User: What is the target, and where does the binder sit?

Advisor: It is a hydrogenase maturation protease from Euryarchaeota. The site is a largely helical surface, with hydrophobic side chains bordered by charged ones.

User: Here are the sequences.

Target: MMKKKNLAVIAVGNELMGDDGIGPAILNALFREPLPEGVDLIDGGTGGMSLLHIMKDYNRVIFIDSGDFGGAPGEIRVFTPRNVHSIKKMRRYSLHESDLIEIIHISQKIGEAPEIITIVVVQSGKIGINTSLSPEVINAVPRAVREVISQIKRIMVE

Starting minibinder: MTEEEFREFLERIAELARQHPEDPDIDRFLDFVLRKIRERGDPEEAEKAAAYFEELRRELERARRQ

Predicted structure:
Amino acid sequence: MMKKKNLAVIAVGNELMGDDGIGPAILNALFREPLPEGVDLIDGGTGGMSLLHIMKDYNRVIFIDSGDFGGAPGEIRVFTPRNVHSIKKMRRYSLHESDLIEIIHISQKIGEAPEIITIVVVQSGKIGINTSLSPEVINAVPRAVREVISQIKRIMVE
Amino acid sequence: MTEEEFREFLERIAELARQHPEDPDIDRFLDFVLRKIRERGDPEEAEKAAAYFEELRRELERARRQ
């Protein structure tokens, strides 16, 4: 049996779709941070079935995504697979792109899910054809980076 | 899984694939899931899944041509 890698931070989002680009923006900022050894930073693209093949190789995964959990734009919230059903509005607004929650459930059913999955979600304000992040979401990037680093440290201790 | 749970699982996979018919990873995804089903050791489940995924692939290919 192949030994799984330790931890991936996987950003999901579309840089061309307004606030849906927050995941990639946070990932870019994370590349500039001193991170513990054994942490891979991965661009998960717009999501989809490829996420299964990425996540199955890791013991632990932190997803970074945008969503609508009813908060103020730029608000940050952390979820697990256990409580993601309370955030059904987290599904990507644009079209048929990421089905992150479904892919996680499928991975669990086939026994391939990482041992620990954490989902860091930034509340989106505007989604549309545009490369610009809203001011509220831009201002959230430093806070989101700190939250992701906090989750990394928490997971690496556990 | 019960027989009913297994059918529902296959249907959820099909629904995910139908929402993304142009996804280049569909075949790899279905192959991987089928391999994991086979590893569970129930040959009837494996045969049903293989047949179901083969029909699903044909359905998706027809949809892409339209």

How should I read the results?

Advisor: All structures and outcomes are computed, not measured. Each step changes the binder and is compared with the current lead, initially the starting design.

User: What comes of arginine 12 to histidine with alanine 17 to phenylalanine?

Advisor: The pair is predicted to weaken binding. Both sit in the binder's first helix, where Arg12 forms a salt bridge with target Glu102 and Ala17 grazes target Met49. No reliable pose emerges, but histidine, shorter and mostly neutral, probably cannot keep that bridge.

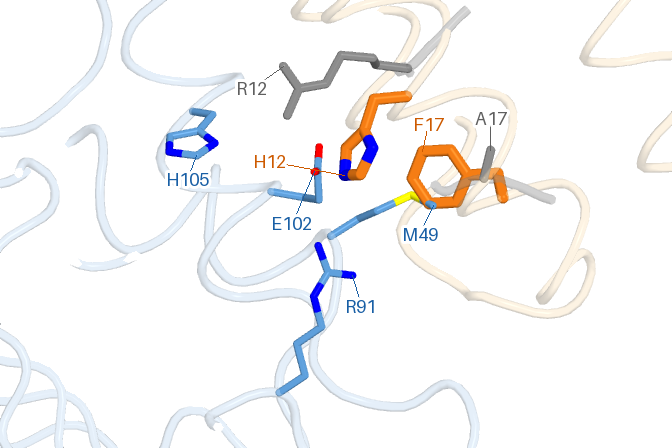
Arginine 12 to histidine and alanine 17 to phenylalanine, overlaid on the earlier pose near target Met49 and Glu102, with old side chains gray, new ones orange and target residues blue. Each close-up shows one of several predicted models, with close polar atoms joined by dashes; the text goes by what most predictions agree on, which may be fewer bonds.

User: And phenylalanine 9 to glutamine with alanine 17 to leucine?

Advisor: Computed binding goes down, and the placement is uncertain. In the lead, first-helix Phe9 rests against target Ile106, Lys109 and Ile110. Polar glutamine may suit that greasy patch poorly, though Leu17 could also contribute.

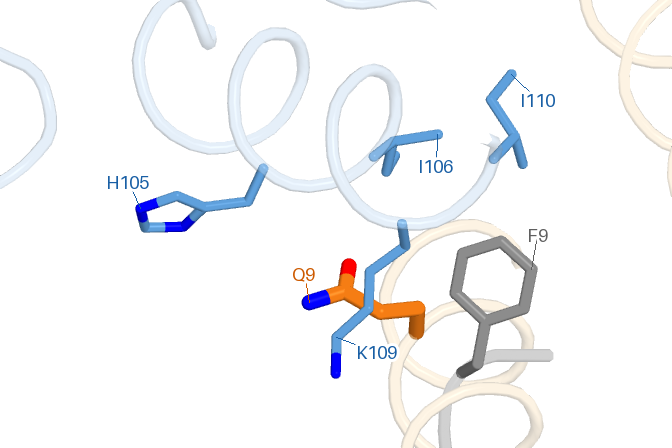
Phenylalanine 9 to glutamine, overlaid on the earlier pose beside target Ile106, Lys109 and Ile110.

User: How about arginine 28 to leucine with lysine 36 to tyrosine?

Advisor: This is a poorer predicted binder, with no dependable pose. On the lead's second helix, Arg28 lies against target His53, while Lys36 touches target Ile110 and pairs with Glu112. Tyrosine cannot supply that positive charge, which may explain some of the loss.

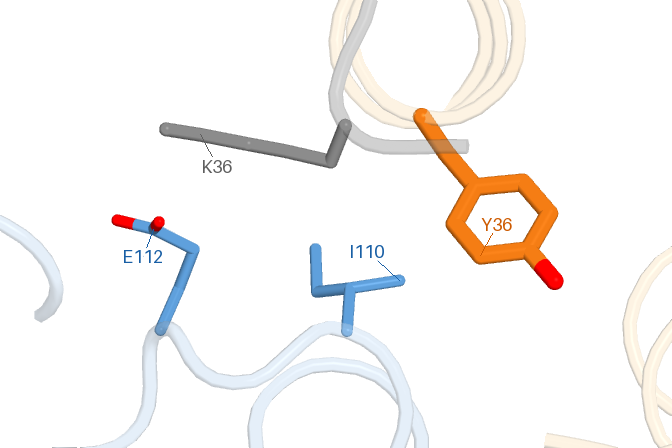
Lysine 36 to tyrosine, overlaid on the earlier pose near target Ile110 and Glu112.

User: What about arginine 12 to alanine with phenylalanine 32 to tryptophan?

Advisor: Together they are predicted to be damaging, and the new contacts are unclear. Alanine gives up the bridge to target Glu102. Second-helix Phe32 nestles among target Leu52, His53, Lys56, Ile110 and Glu112, where tryptophan might be too large.

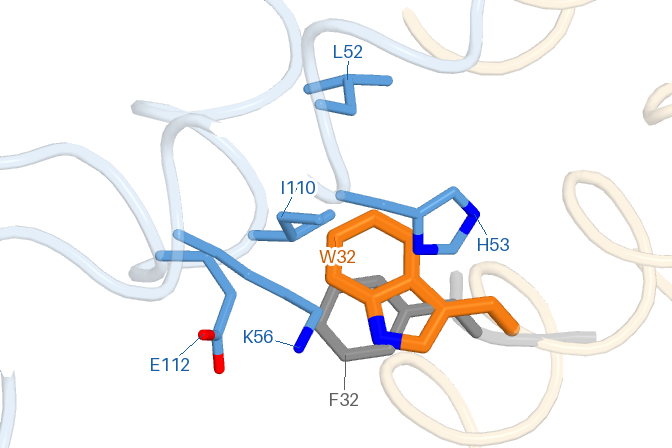
Phenylalanine 32 to tryptophan among target Leu52, His53, Lys56, Ile110 and Glu112.

User: What happens with glutamine 19 to asparagine and lysine 36 to arginine?

Advisor: Computed binding goes up, and this becomes the current lead. Arg36 keeps lysine's contacts with target Ile110 and Glu112, salt bridge included. On the first helix, Gln19 only brushed target Asp99, and Asn19 has no consistent partner. The binder's loop residue His20 now also packs against Asp99, but these small differences do not clearly explain the gain.

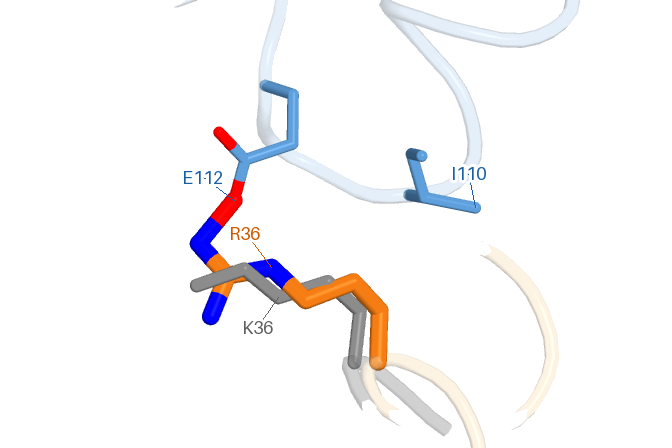
Lysine 36 to arginine beside target Ile110 and Glu112.

User: And isoleucine 13 to methionine with aspartate 25 to serine?

Advisor: They are predicted to weaken binding sharply, leaving no trustworthy pose. In the lead, first-helix Ile13 meets target Ile106, and Asp25, in the loop between the helices, touches target Ser50. Flexible methionine might fit less snugly, or serine might alter the loop.

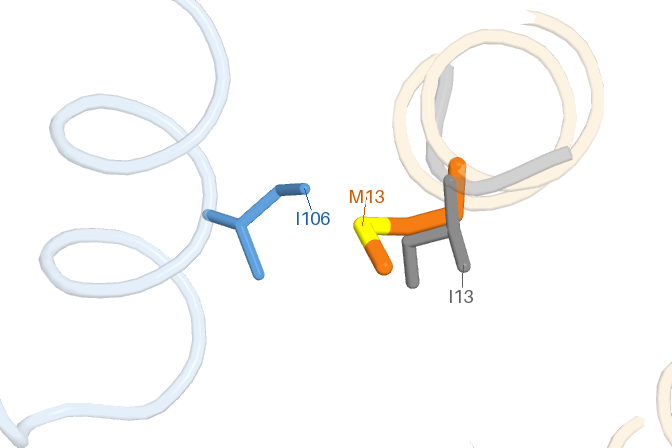
Isoleucine 13 to methionine, overlaid on the earlier pose next to target Ile106.

User: What of aspartate 23 to methionine with aspartate 25 to isoleucine?

Advisor: Computed binding drops steeply, and the pose is unresolved. The lead's Asp23 rests on target Met49 and hydrogen-bonds to its backbone. Methionine's side chain is a poor substitute for that bond, and losing both aspartates may unsettle the loop.

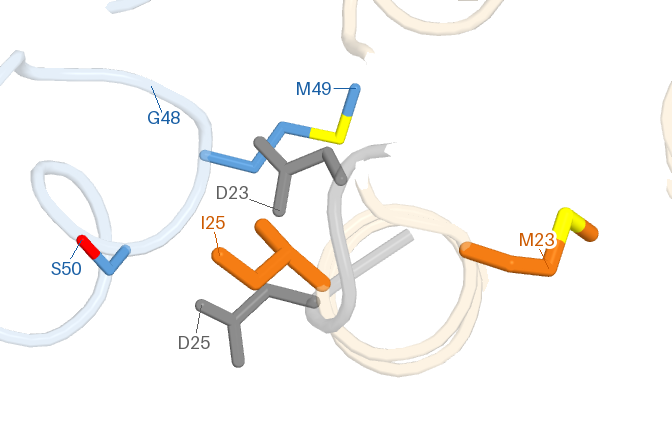
Aspartate 23 to methionine and aspartate 25 to isoleucine, overlaid on the earlier pose near target Gly48, Met49 and Ser50.

User: And arginine 12 to asparagine with aspartate 25 to isoleucine?

Advisor: That makes a much poorer predicted binder, without a clear placement. Although near the like-charged target Lys88, the lead's Arg12 bridges to Glu102 and both packs against and hydrogen-bonds to His105. Asparagine probably lacks the reach, but Asp25 is also gone, so the cause stays ambiguous.

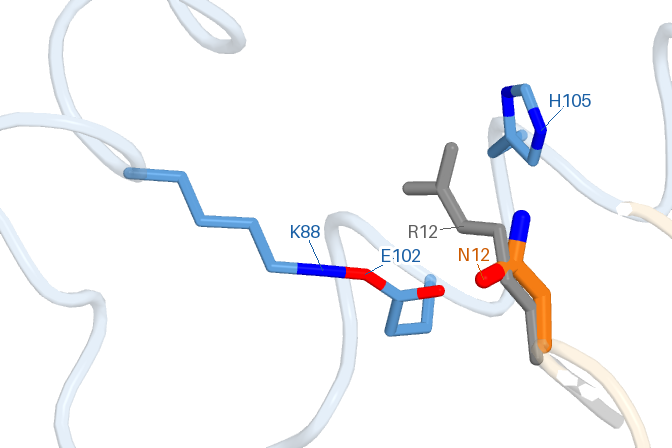
Arginine 12 to asparagine, overlaid on the earlier pose near target Lys88, Glu102 and His105.

User: How does phenylalanine 32 to asparagine fare with arginine 36 to lysine?

Advisor: The combination is predicted to be damaging. Asn32 trades the ring's broad packing for a hydrogen bond to target Glu112. Lys36 still touches target Ile110 and Glu112 but lacks the salt bridge, and binder Arg35 ends up near the like-charged target Lys56. The lost packing is a likely contributor.

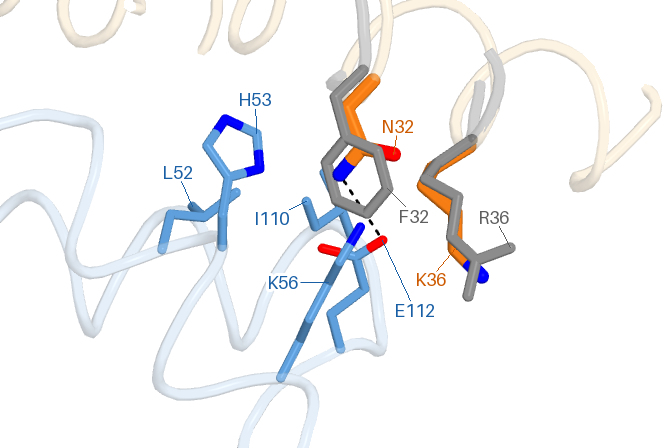
Phenylalanine 32 to asparagine and arginine 36 to lysine, with target Leu52, His53, Lys56, Ile110 and Glu112.

User: What about asparagine 19 to arginine with histidine 20 to arginine?

Advisor: These swaps are predicted to strengthen binding, and both carry forward. Previously, His20 hydrogen-bonded to target Asp99 while Asn19 had no regular contact. Now both arginines form salt bridges with Asp99, and Arg20 also hydrogen-bonds to target Thr46 and lies against Gly48. Long, positive side chains seem to suit this acidic spot.

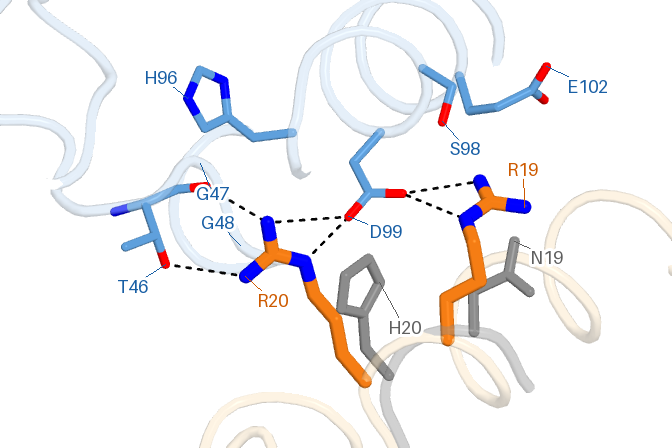
Asparagine 19 to arginine and histidine 20 to arginine near target Thr46, Gly48 and Asp99.

User: And phenylalanine 29 to leucine with arginine 36 to lysine?

Advisor: Computed binding falls a long way, with no convincing pose. In the lead, second-helix Phe29 spans target Met49, Leu52 and Ile106. Leucine may be too small to cover them. Since the starting design docks with Lys36, position 29 is the likelier cause.

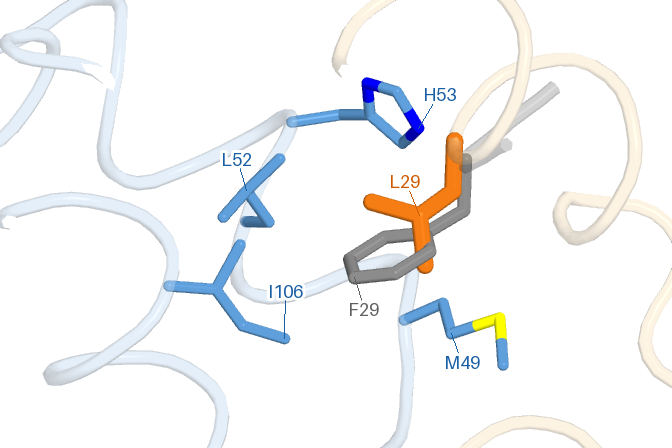
Phenylalanine 29 to leucine beside target Met49, Leu52 and Ile106.

User: What comes of leucine 16 to tyrosine with phenylalanine 29 to glutamine?

Advisor: They are predicted to be severely damaging, and the placement is in doubt. The lead's first-helix Leu16 fits against target Met49, Asp99 and Ile103. Tyrosine might crowd that space, while glutamine would put a polar group where Phe29 covered a hydrophobic surface.

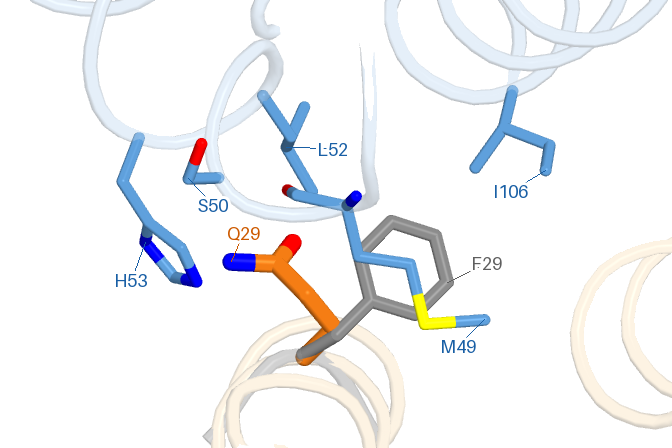
Phenylalanine 29 to glutamine, overlaid on the earlier pose near target Met49, Leu52 and Ile106.

User: How about alanine 17 to valine with arginine 36 to lysine?

Advisor: This is a better predicted binder and takes over as the current lead. Val17 packs against target Met49, which alanine hardly reached. Lys36 keeps arginine's contacts with target Ile110 and Glu112, including the salt bridge. Valine plausibly fills a small gap, though it is not tested alone.

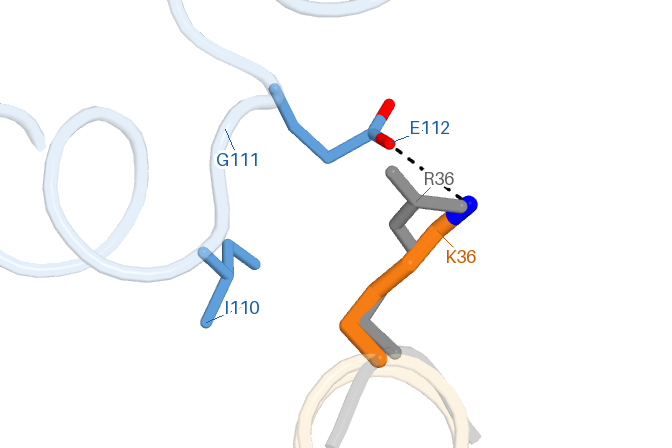
Arginine 36 to lysine near target Ile110 and Glu112.

User: And arginine 20 to asparagine with phenylalanine 29 to methionine?

Advisor: Computed binding goes down greatly, and the binder adopts a different pose. Asn20 has no lasting contact, whereas arginine held target Asp99 and the backbone of Thr46 and Gly47. Met29 keeps target Ile106 but loses Met49 and Leu52. Two anchors appear to loosen together.

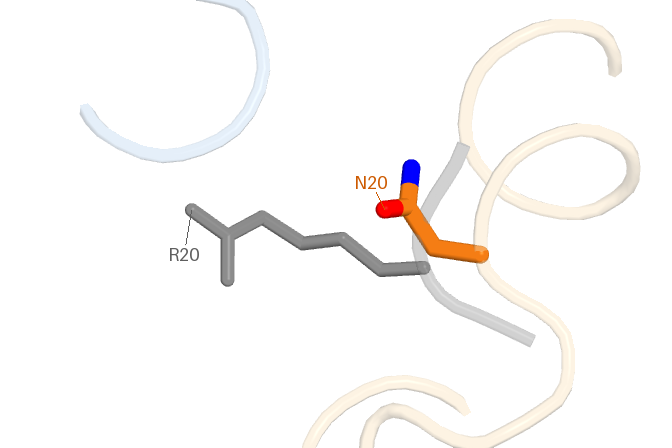
Arginine 20 to asparagine, with the old binder overlaid on the new pose and no target residue near enough to draw.

User: What about phenylalanine 9 to aspartate with arginine 12 to leucine?

Advisor: The pair is predicted to weaken binding. Asp9 gains a salt bridge with target Lys109 but loses Ile106 and Ile110. Leu12 touches target Glu102, His105 and Ile106 without arginine's polar bonds, while binder Arg19 picks up a bridge to Glu102. The new contacts apparently do not repay the losses.

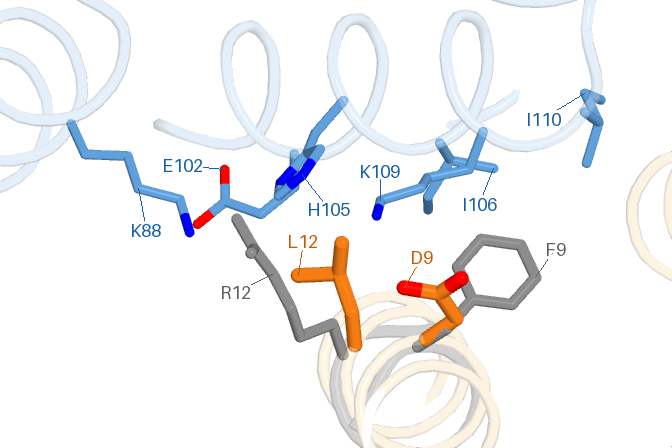
Phenylalanine 9 to aspartate and arginine 12 to leucine, with target Glu102, His105, Ile106, Lys109 and Ile110.

User: And valine 17 to isoleucine with lysine 36 to methionine?

Advisor: The result is a far poorer predicted binder whose pose is unsettled. Methionine cannot replace lysine's salt bridge to target Glu112, and isoleucine may overfill the space beside target Met49.

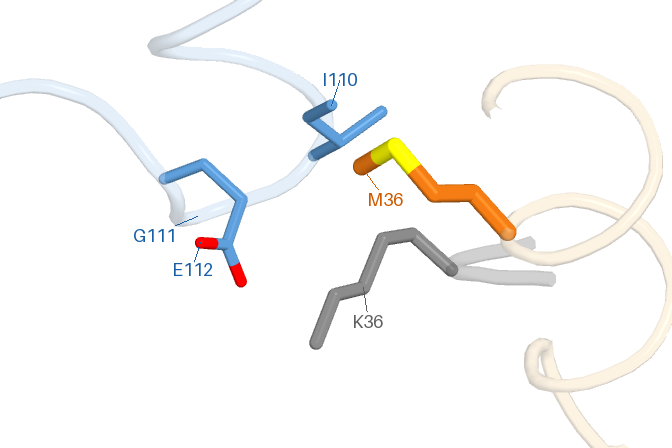
Lysine 36 to methionine, overlaid on the earlier pose near target Ile110 and Glu112.

User: Which design comes out best?

Advisor: The one carrying alanine 17 to valine, glutamine 19 to arginine and histidine 20 to arginine, with Lys36 restored. It is a far better predicted binder than the start, with a confidently modelled interface.

Its sequence is: MTEEEFREFLERIAELVRRRPEDPDIDRFLDFVLRKIRERGDPEEAEKAAAYFEELRRELERARRQ

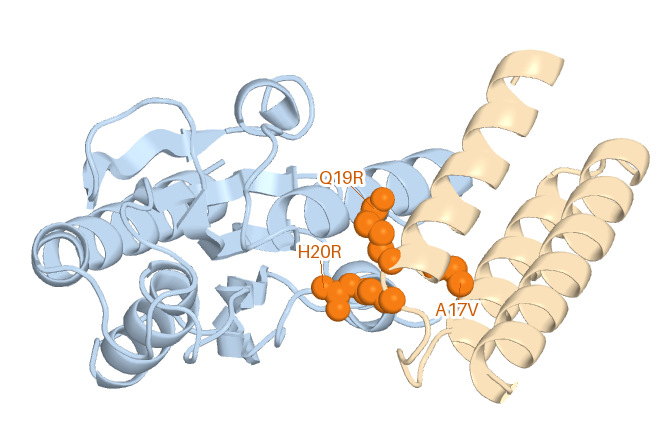
The whole final complex, with the target pale blue, the binder pale orange and side chains differing from the start as orange spheres.

User: What does this target want from a binder?

Advisor: The predictions favor hydrophobic coverage of target Met49, Leu52, Ile103, Ile106 and Ile110, supplied by binder phenylalanines at 9, 29 and 32, along with Ile13, Leu16, Val17, Ile26 and Val33.

Around that core, they favor positive side chains facing the target's acids: Arg12 for Glu102, Arg19 and Arg20 for Asp99, and lysine or arginine at 36 for Glu112. They also favor keeping the binder's loop aspartates, 23 and 25, beside target Met49 and Ser50.

The changes to avoid appear to be replacing those phenylalanines or aspartates, removing the positive charges, and going beyond valine's size at 17. Because every swap comes paired, each single-position preference remains an inference.